# Designing a minibinder against a fungal Kp4 domain protein

A binder at this site on the fungal killer toxin Kp4 domain-containing protein had to cover exposed aromatic rings while satisfying the polar loop backbone around them. Both acidic and basic side chains lay close by.

Target sequence: MHFTTLIASAVLALGVSAEGINCHGSSNCANAGFKLTGLLRTAQDLNDNKWYYNGQHIACWQALDKTGFCAFLQNTGGLPGKDIKKLLQELVNHGCAKCGSVPAFYPSDNDIKSHGMLTVNYVSKTNCNGLC

Starting minibinder, 91 residues: YSDKLSEVLAEMKEEVKKKASTEEEALKIFDDKMKKHKSVRKELPEFFVKNPQAISNMAYLVLLAGGDKKKEPKKEKAYQEYFKKKYGELA

Predicted starting complex, target first:
């Protein structure tokens, strides 16, 4: 039995900080229809040479009621589509199935306070300014 | 923000990643891009006000061009001041 809740300890472990990737998100991330690998496939259509800005819904899986799961940047100055594809791939490679976050300069500097992050999480209203 | 700003920022980052092997080469690429694209250069102050992390991330991109993954907080701060002073004001 994990007192793991050792998840909290493991999250506090420097090893987790050194990786910088987490698979956390909304309780809605348990949605059976959404898969991060599907979002990664959709994201292959992003324009490598376009700058995406903080808070923009870059790529989304959209449900019929316009709720869904989107990739978006937090606390960055933006990133080009090429970097967003790479970071989404890093989330998948880490083992995240649904939601998660990856530092914008992963793995060279995992300090999200300094550089921000790419997040995949539930959104209550998708706007598809990027891809759906 | 303009479509031109989006294109120039993405192109600039890619050029630094592909072409710069020193911090100085990275800075030259940024500077040359802004000299070439004066309309984009005029958008940078407002862009930096609305996106304050852009300054720190551009400074870090310069450090990465030198190939050193070790943290250098004094150099990073110096590059942040460079970008703030040079590009944080109207041309």
């Amino acid at each position: 039995m994990h007192f793991t809740t050792l998840i909290a300890s493991a999250v506090l472990a420097l090893g987790v900080s050194a990786e910088g990737i987490n698979c956390h998100g909304s309780s809605n991330c348990a949605n059976a229809g959404f898969k991060l690998t599907g979002l990664l496939r959709t994201a292959q259509d992003l324009n490598d040479n376009k700058w995406y800005y903080n808070g923009q819904h870059i790529a989304c899986w959209q449900a019929l009621d316009k709720t869904g799961f989107c990739a978006f940047l937090q606390n960055t100055g933006g990133l080009p589509g090429k970097d967003i594809k790479k970071l989404l791939q890093e989330l998948v490679n880490h083992g995240c199935a649904k939601c998660g976050s990856v530092p914008a300069f992963y793995p060279s500097d995992n300090d999200i306070k300094s550089h921000g992050m790419l997040t995949v999480n539930y959104v209550s209203k998708t706007n598809c300014n990027g891809l759906c | 923000y303009s479509d031109k700003l989006s294109e120039v920022l993405a192109e600039m980052k890619e050029e630094v990643k592909k072409k710069a092997s020193t911090e100085e080469e990275a800075l030259k690429i940024f500077d040359d891009k802004m000299k070439k694209h004066k309309s984009v250069r005029k958008e940078l102050p407002e862009f930096f006000v609305k996106n304050p992390q852009a300054i720190s991330n551009m400074a870090y991109l310069v450090l990465l061009a030198g190939g050193d993954k070790k943290k250098e907080p004094k150099k990073e701060k110096a590059y942040q001041e460079y970008f703030k002073k040079k590009y944080g004001e109207l041309a």

All structures were computed, and each statement about binding is a prediction from a modeled interface, not a measurement.

At the start, binder helix 1 ran past target W51, P80 and D83, and helix 3 touched target Y53. Helix 4 reached from target N75 to F105 and H115. Each design made two changes to the incumbent, the best design so far. Residues belong to the binder unless marked as the target's.

## Helix 4 and the loop after it

With F47→A in helix 3 and Y60→F in helix 4, the design scored far below the start. F47 had rested against target Y53, while Y60 lay on target F105, D109 and H115 and hydrogen-bonded to target S108. No reliable pose emerged, so the loss of one residue's ring could not be separated from the loss of the other's hydroxyl.

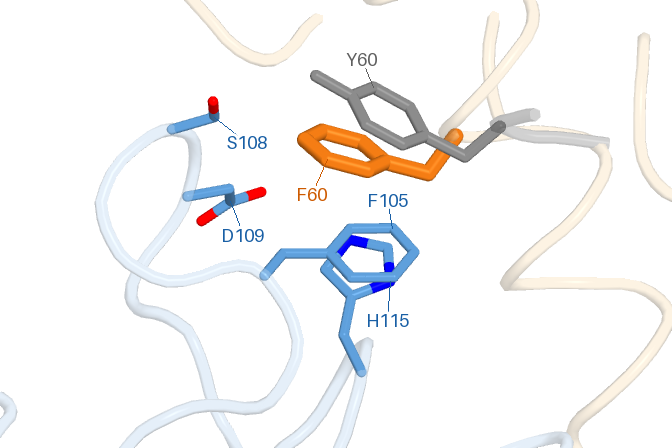
Y60→F beside target F105, S108, D109 and H115, with the old side chain gray, the new one orange and target residues blue. The close-ups each come from a single predicted structure, whose polar contacts are dashed; the text follows the consensus of the predictions, so the two can differ.

Pairing K17→R in helix 1 with Y60→S sent computed binding sharply down, and the binder could not be placed with confidence. Arginine could in principle have preserved the K17 salt bridge to target D83. Serine, despite its hydroxyl, was probably too short to stand in for tyrosine.

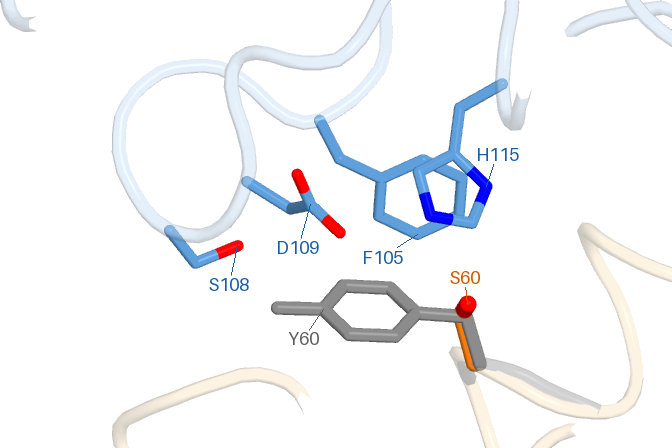
Y60→S laid onto the earlier pose, near target F105, S108, D109 and H115.

Q53→L in helix 4, with K71→H in the following loop, was predicted to bind much more weakly. Leucine stayed against target N75 and T76 but could not make glutamine's hydrogen bond to the target K113 backbone. H71 gave up the salt bridge to target D109, and N57 and Y60 also lost hydrogen bonds.

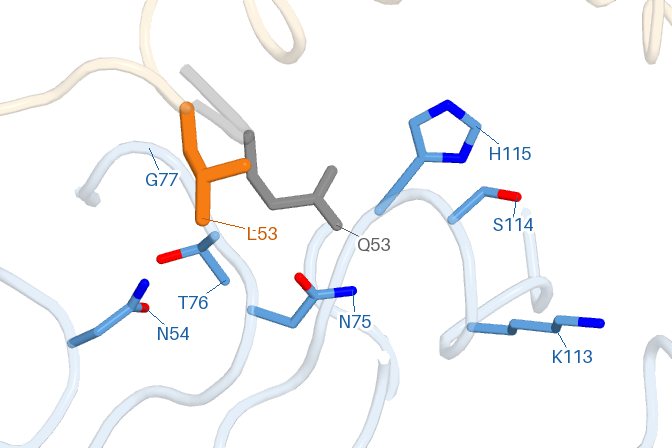
Q53→L among target N75, T76, K113 and H115.

The design carrying Q53→F and K71→N scored far below the start and had no dependable pose. Phenylalanine put a bulky ring in place of a polar amide, and asparagine removed the charge that had paired with target D109. Either could have been responsible.

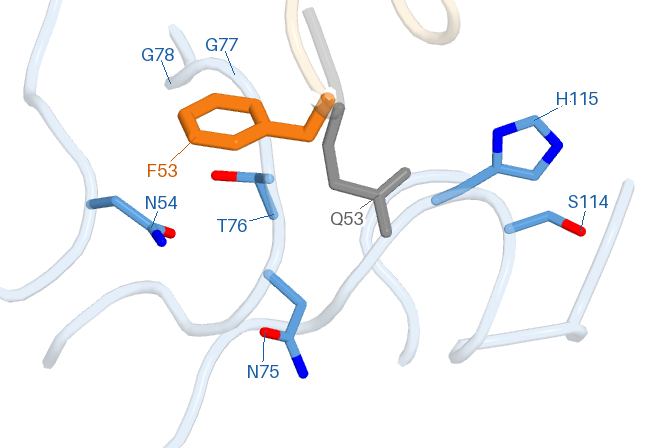
Q53→F laid onto the earlier pose, near target N75, T76 and G77.

## Helix 1 along target W51

Computed binding went down with S6→Q in helix 1 and H37→N in a loop outside the interface. Like serine, Q6 hydrogen-bonded to the target W51 backbone, and it also leaned on that residue. However, K13 came away from target W51 and P80, and E14 lost its salt bridge to target K82. The longer side chain may have shifted the helix.

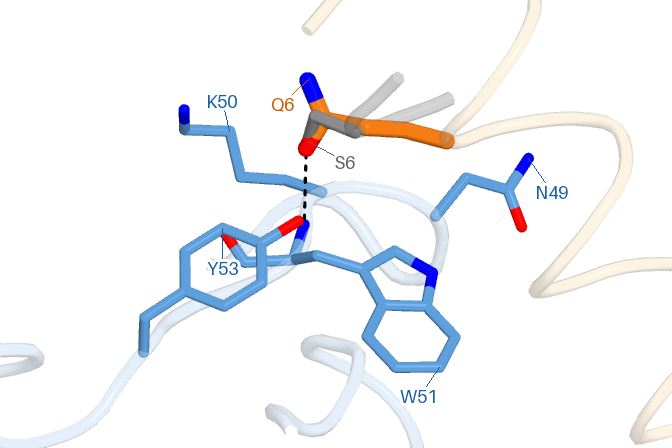
S6→Q beside target N49, K50, W51 and Y53.

With K13→Y in helix 1 and Y79→R in helix 5, the design was predicted to bind more tightly. K13 had lain across target W51 and P80 and formed a salt bridge with target D83. Tyrosine kept that packing, extended it to target L79 and D83, and hydrogen-bonded to the aspartate. A ring with a polar tip plausibly suited this nonpolar patch with its acidic edge. Position 79 had no stable contact before or after, though its contribution was not isolated. Both changes were carried forward.

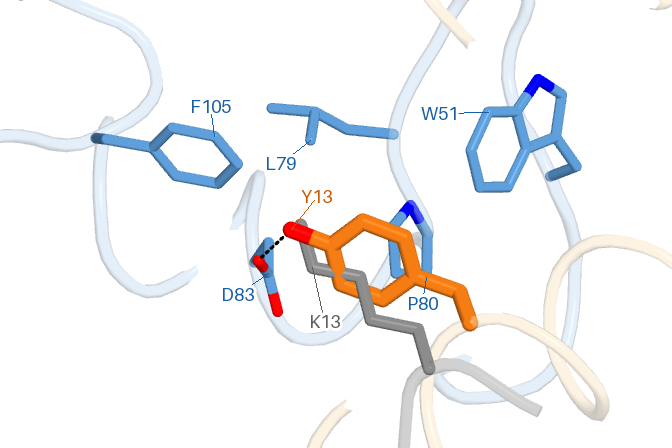
K13→Y among target W51, L79, P80 and D83.

## The target's S108 to H115 stretch

E7→K in helix 1 together with K71→D scored below the new incumbent. Position 7 only grazed target N49 in either form. K71 had been forming salt bridges with target D109 and D111, whereas D71 held no lasting contact, as might be expected of an acid facing other acids. Y13 also lost its hydrogen bond to target D83.

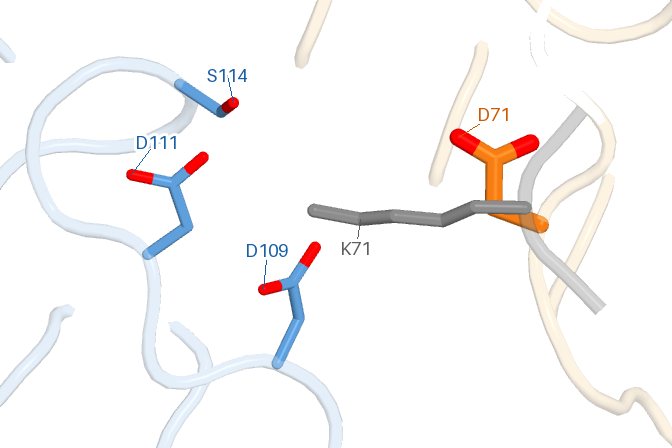
K71→D near target D109, D111 and S114.

Combining S6→A with Y60→F made the design far less likely to bind, by the model, and left its placement uncertain. Each change removed a hydroxyl, one from beside the target W51 backbone and the other from beside target S108. This suggested that at least one of those groups mattered.

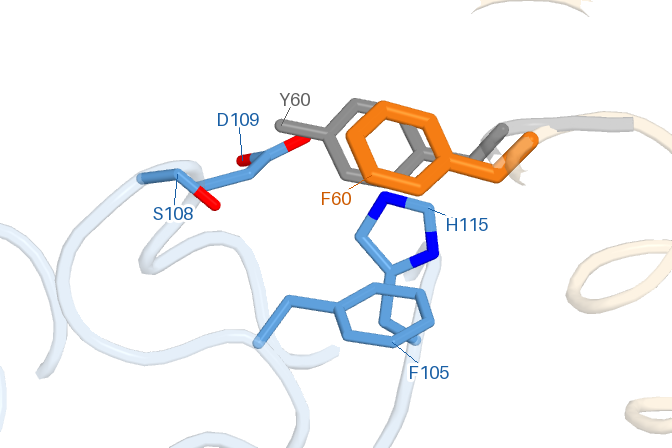
Y60→F laid onto the earlier pose, near target F105, S108, D109 and H115.

Computed binding went up with F30→Y in helix 2 and S56→R in helix 4. Serine had scarcely reached target S114, but the longer arginine lay against it and hydrogen-bonded to its backbone. Y60 regained a bond to the target S108 backbone, and K71 gained one to target H115. Position 30 stayed out of contact, making R56 the likelier, though unproven, cause. This design became the incumbent.

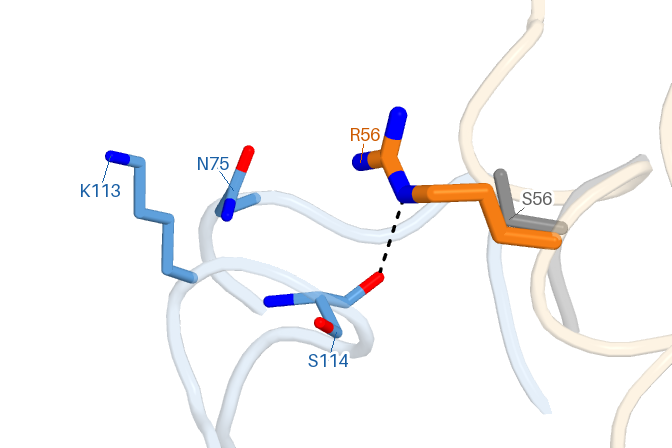
S56→R beside target N75, K113 and S114.

## Around target W51, Y53 and T76

S6→A with Q53→A scored far below that incumbent. A6 touched target W51 without the hydrogen bonds S6 had made, and A53 reached target T76 but no longer N75. F47 also slipped off target W51, and K71 lost target D109 and H115, so both sides of the interface were affected.

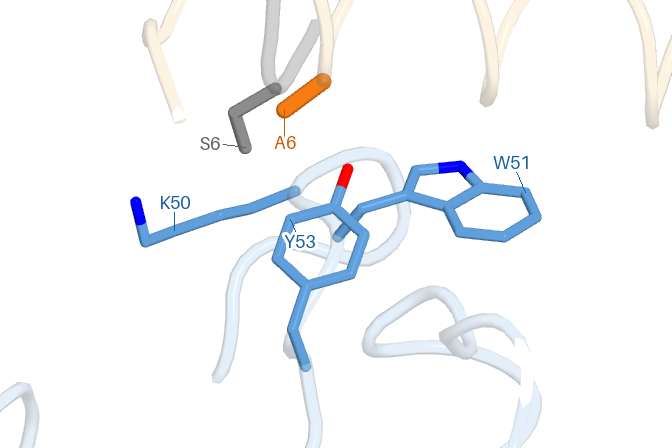
S6→A beside target K50, W51 and Y53.

The changes F47→Y and Q53→D gave much weaker predicted binding, with no trustworthy pose. F47 had sat against target W51 and Y53, where an added hydroxyl may have been hard to accommodate. Aspartate made position 53 shorter and charged, which could equally have disturbed its fit with target N75 and T76.

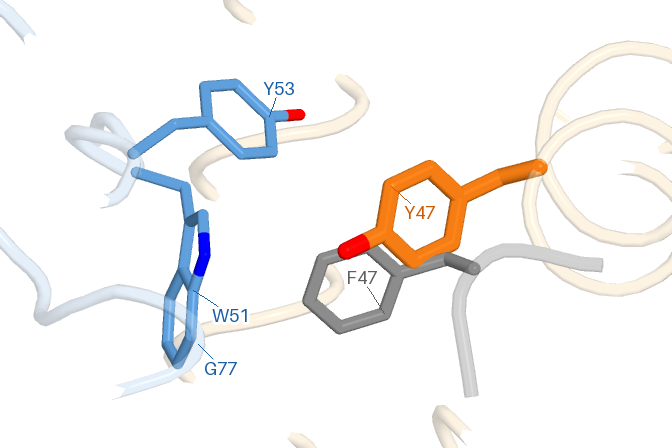
F47→Y laid onto the earlier pose, near target W51, Y53 and G77.

When S6→A was joined by E23→Q in helix 2, computed binding fell steeply and the model settled on no clear arrangement. E23 had made no persistent contact with the target. Suspicion therefore fell on the missing serine hydroxyl, although an indirect effect of Q23 remained possible.

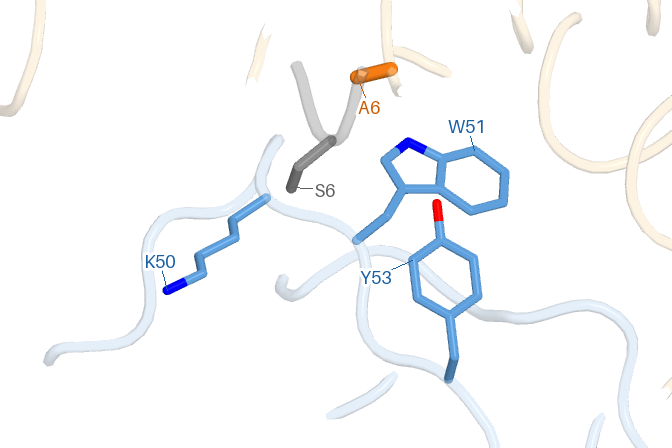
S6→A with target K50, W51 and Y53.

S6→A alongside P45→A in helix 3 was less likely to bind than the incumbent, by the model. Here A6 kept the main-chain hydrogen bond with target W51 and nestled against target K50 and W51, but had no side-chain bond to offer. Position 45 remained out of contact. Despite new contacts from A54, N57 and M58, Y60 lost its bonds to target S108 and K71 its salt bridge to target D109.

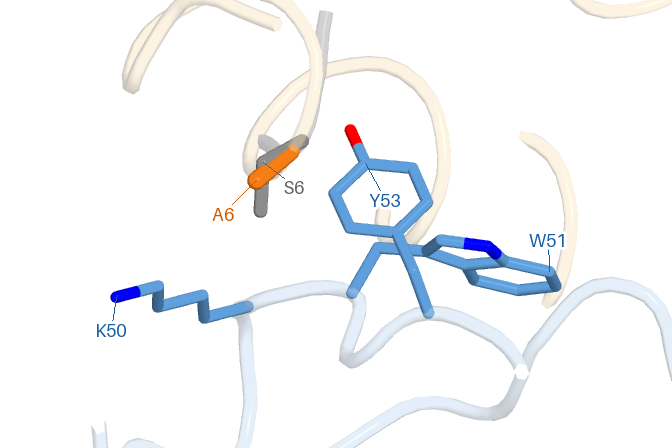
S6→A next to target K50, W51 and Y53.

## Between target T76 and H115

Y1→H at the N terminus and N57→R in helix 4 brought a large drop in computed binding. H1 still lay on target Y53. N57 had hydrogen-bonded to target T76 and H115 while touching target F105; arginine instead spread over target T76, L79 and F105 and bonded to the target H115 backbone. Y60 lost its bonds to target S108, though it gained one to target D109, and K71 let go of target H115. The larger residue may have displaced its neighbors.

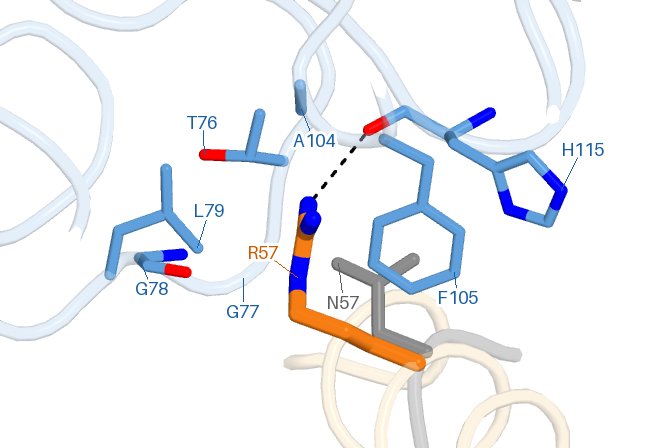
N57→R among target T76, L79, F105 and H115.

## The target loops at N49 and G77

A design with S6→P and R79→F scored far below the incumbent and could not be positioned reliably. Proline has neither a hydroxyl nor a backbone NH and can distort a helix, so it probably disrupted the pairing with target W51. R79 had had no regular partner on the target.

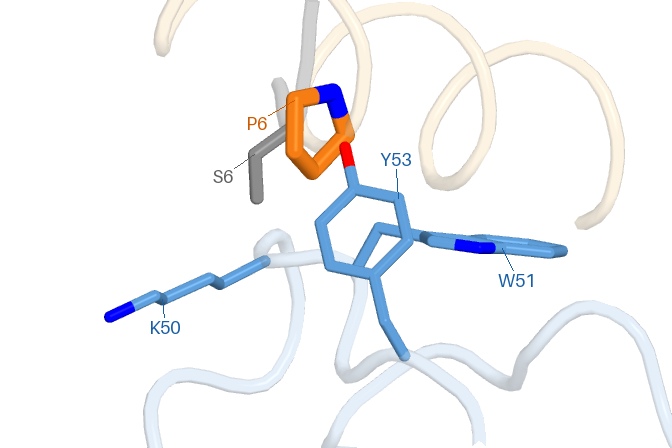
S6→P laid onto the earlier pose, near target K50, W51 and Y53.

A10→D in helix 1 plus R56→M was predicted to bind far more weakly, again without a convincing pose. A10 had fitted against target N49 and K50, where a carboxylate may have been too large or too costly to bury. Methionine's side chain could not replace arginine's hydrogen bond to the target S114 backbone.

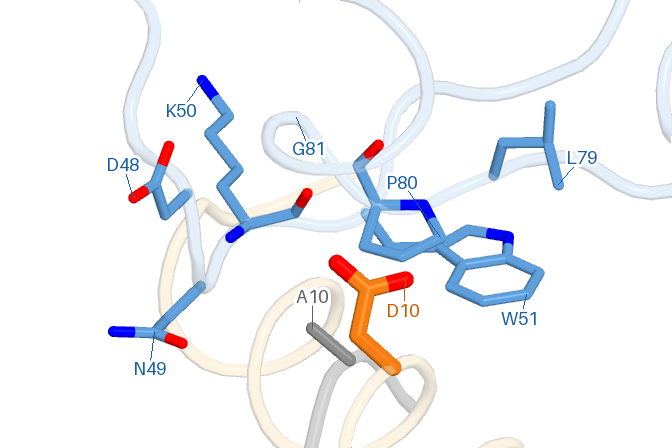
A10→D laid onto the earlier pose, near target D48, N49, K50 and W51.

With E7→N in helix 1 and A54→Y in helix 4, computed binding went down. N7, much like E7, only brushed the target. A54 had been in light contact with target G77, while Y54 reached target W51 and F47 lost its contact there, suggesting that the two rings competed for one surface. K71 also lost its bond to target H115.

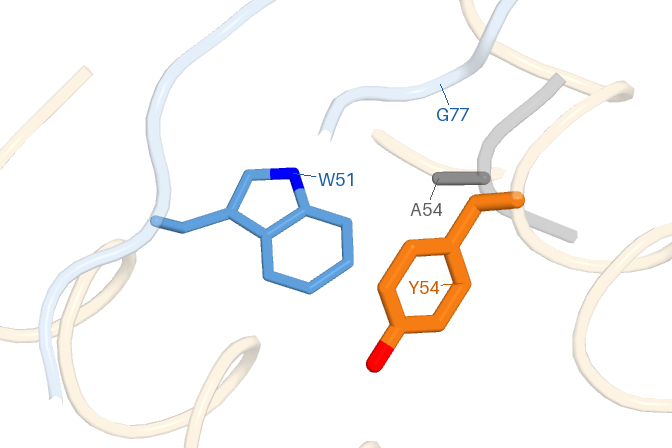
A54→Y beside target W51 and G77.

## The whole interface

The best design overall carried K13→Y, F30→Y, S56→R and Y79→R. It scored far above the start, and its interface was modeled with confidence.

Final sequence: YSDKLSEVLAEMYEEVKKKASTEEEALKIYDDKMKKHKSVRKELPEFFVKNPQAIRNMAYLVLLAGGDKKKEPKKEKARQEYFKKKYGELA

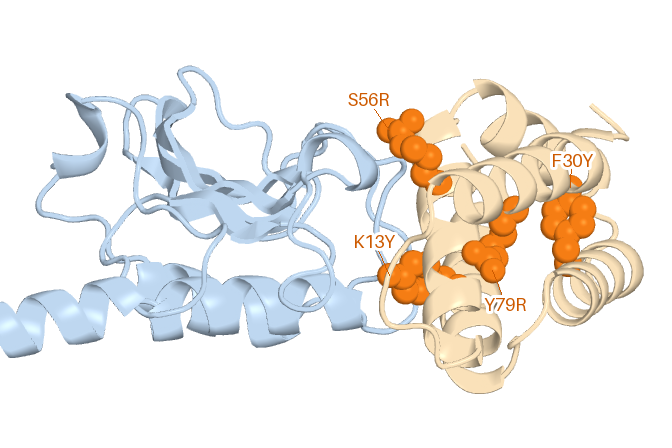
The final complex, with the target pale blue, the binder pale orange and side chains that differ from the start as orange spheres.

Because changes always came in pairs, the preferences at single positions remained inferences. Around target W51 and Y53, the predictions favored a small hydrogen-bonding serine at 6, a compact alanine at 10 and nonpolar packing from L9 and F47. At 13 they favored tyrosine, which covered target W51, L79 and P80 while bonding to target D83.

Along helix 4 and the next loop, they favored polar side chains of suitable reach: glutamine at 53, arginine at 56 for the target S114 backbone, and asparagine at 57 between target T76 and H115. Position 60 did best with both a ring for target F105 and a hydroxyl for target S108, and 71 with a positive charge facing target D109.

The predictions argued against stripping the hydroxyls from 6 and 60, placing proline at 6, introducing acids at 10, 53 or 71, and adding bulk at 54 or 57, where new contacts came at the expense of existing ones.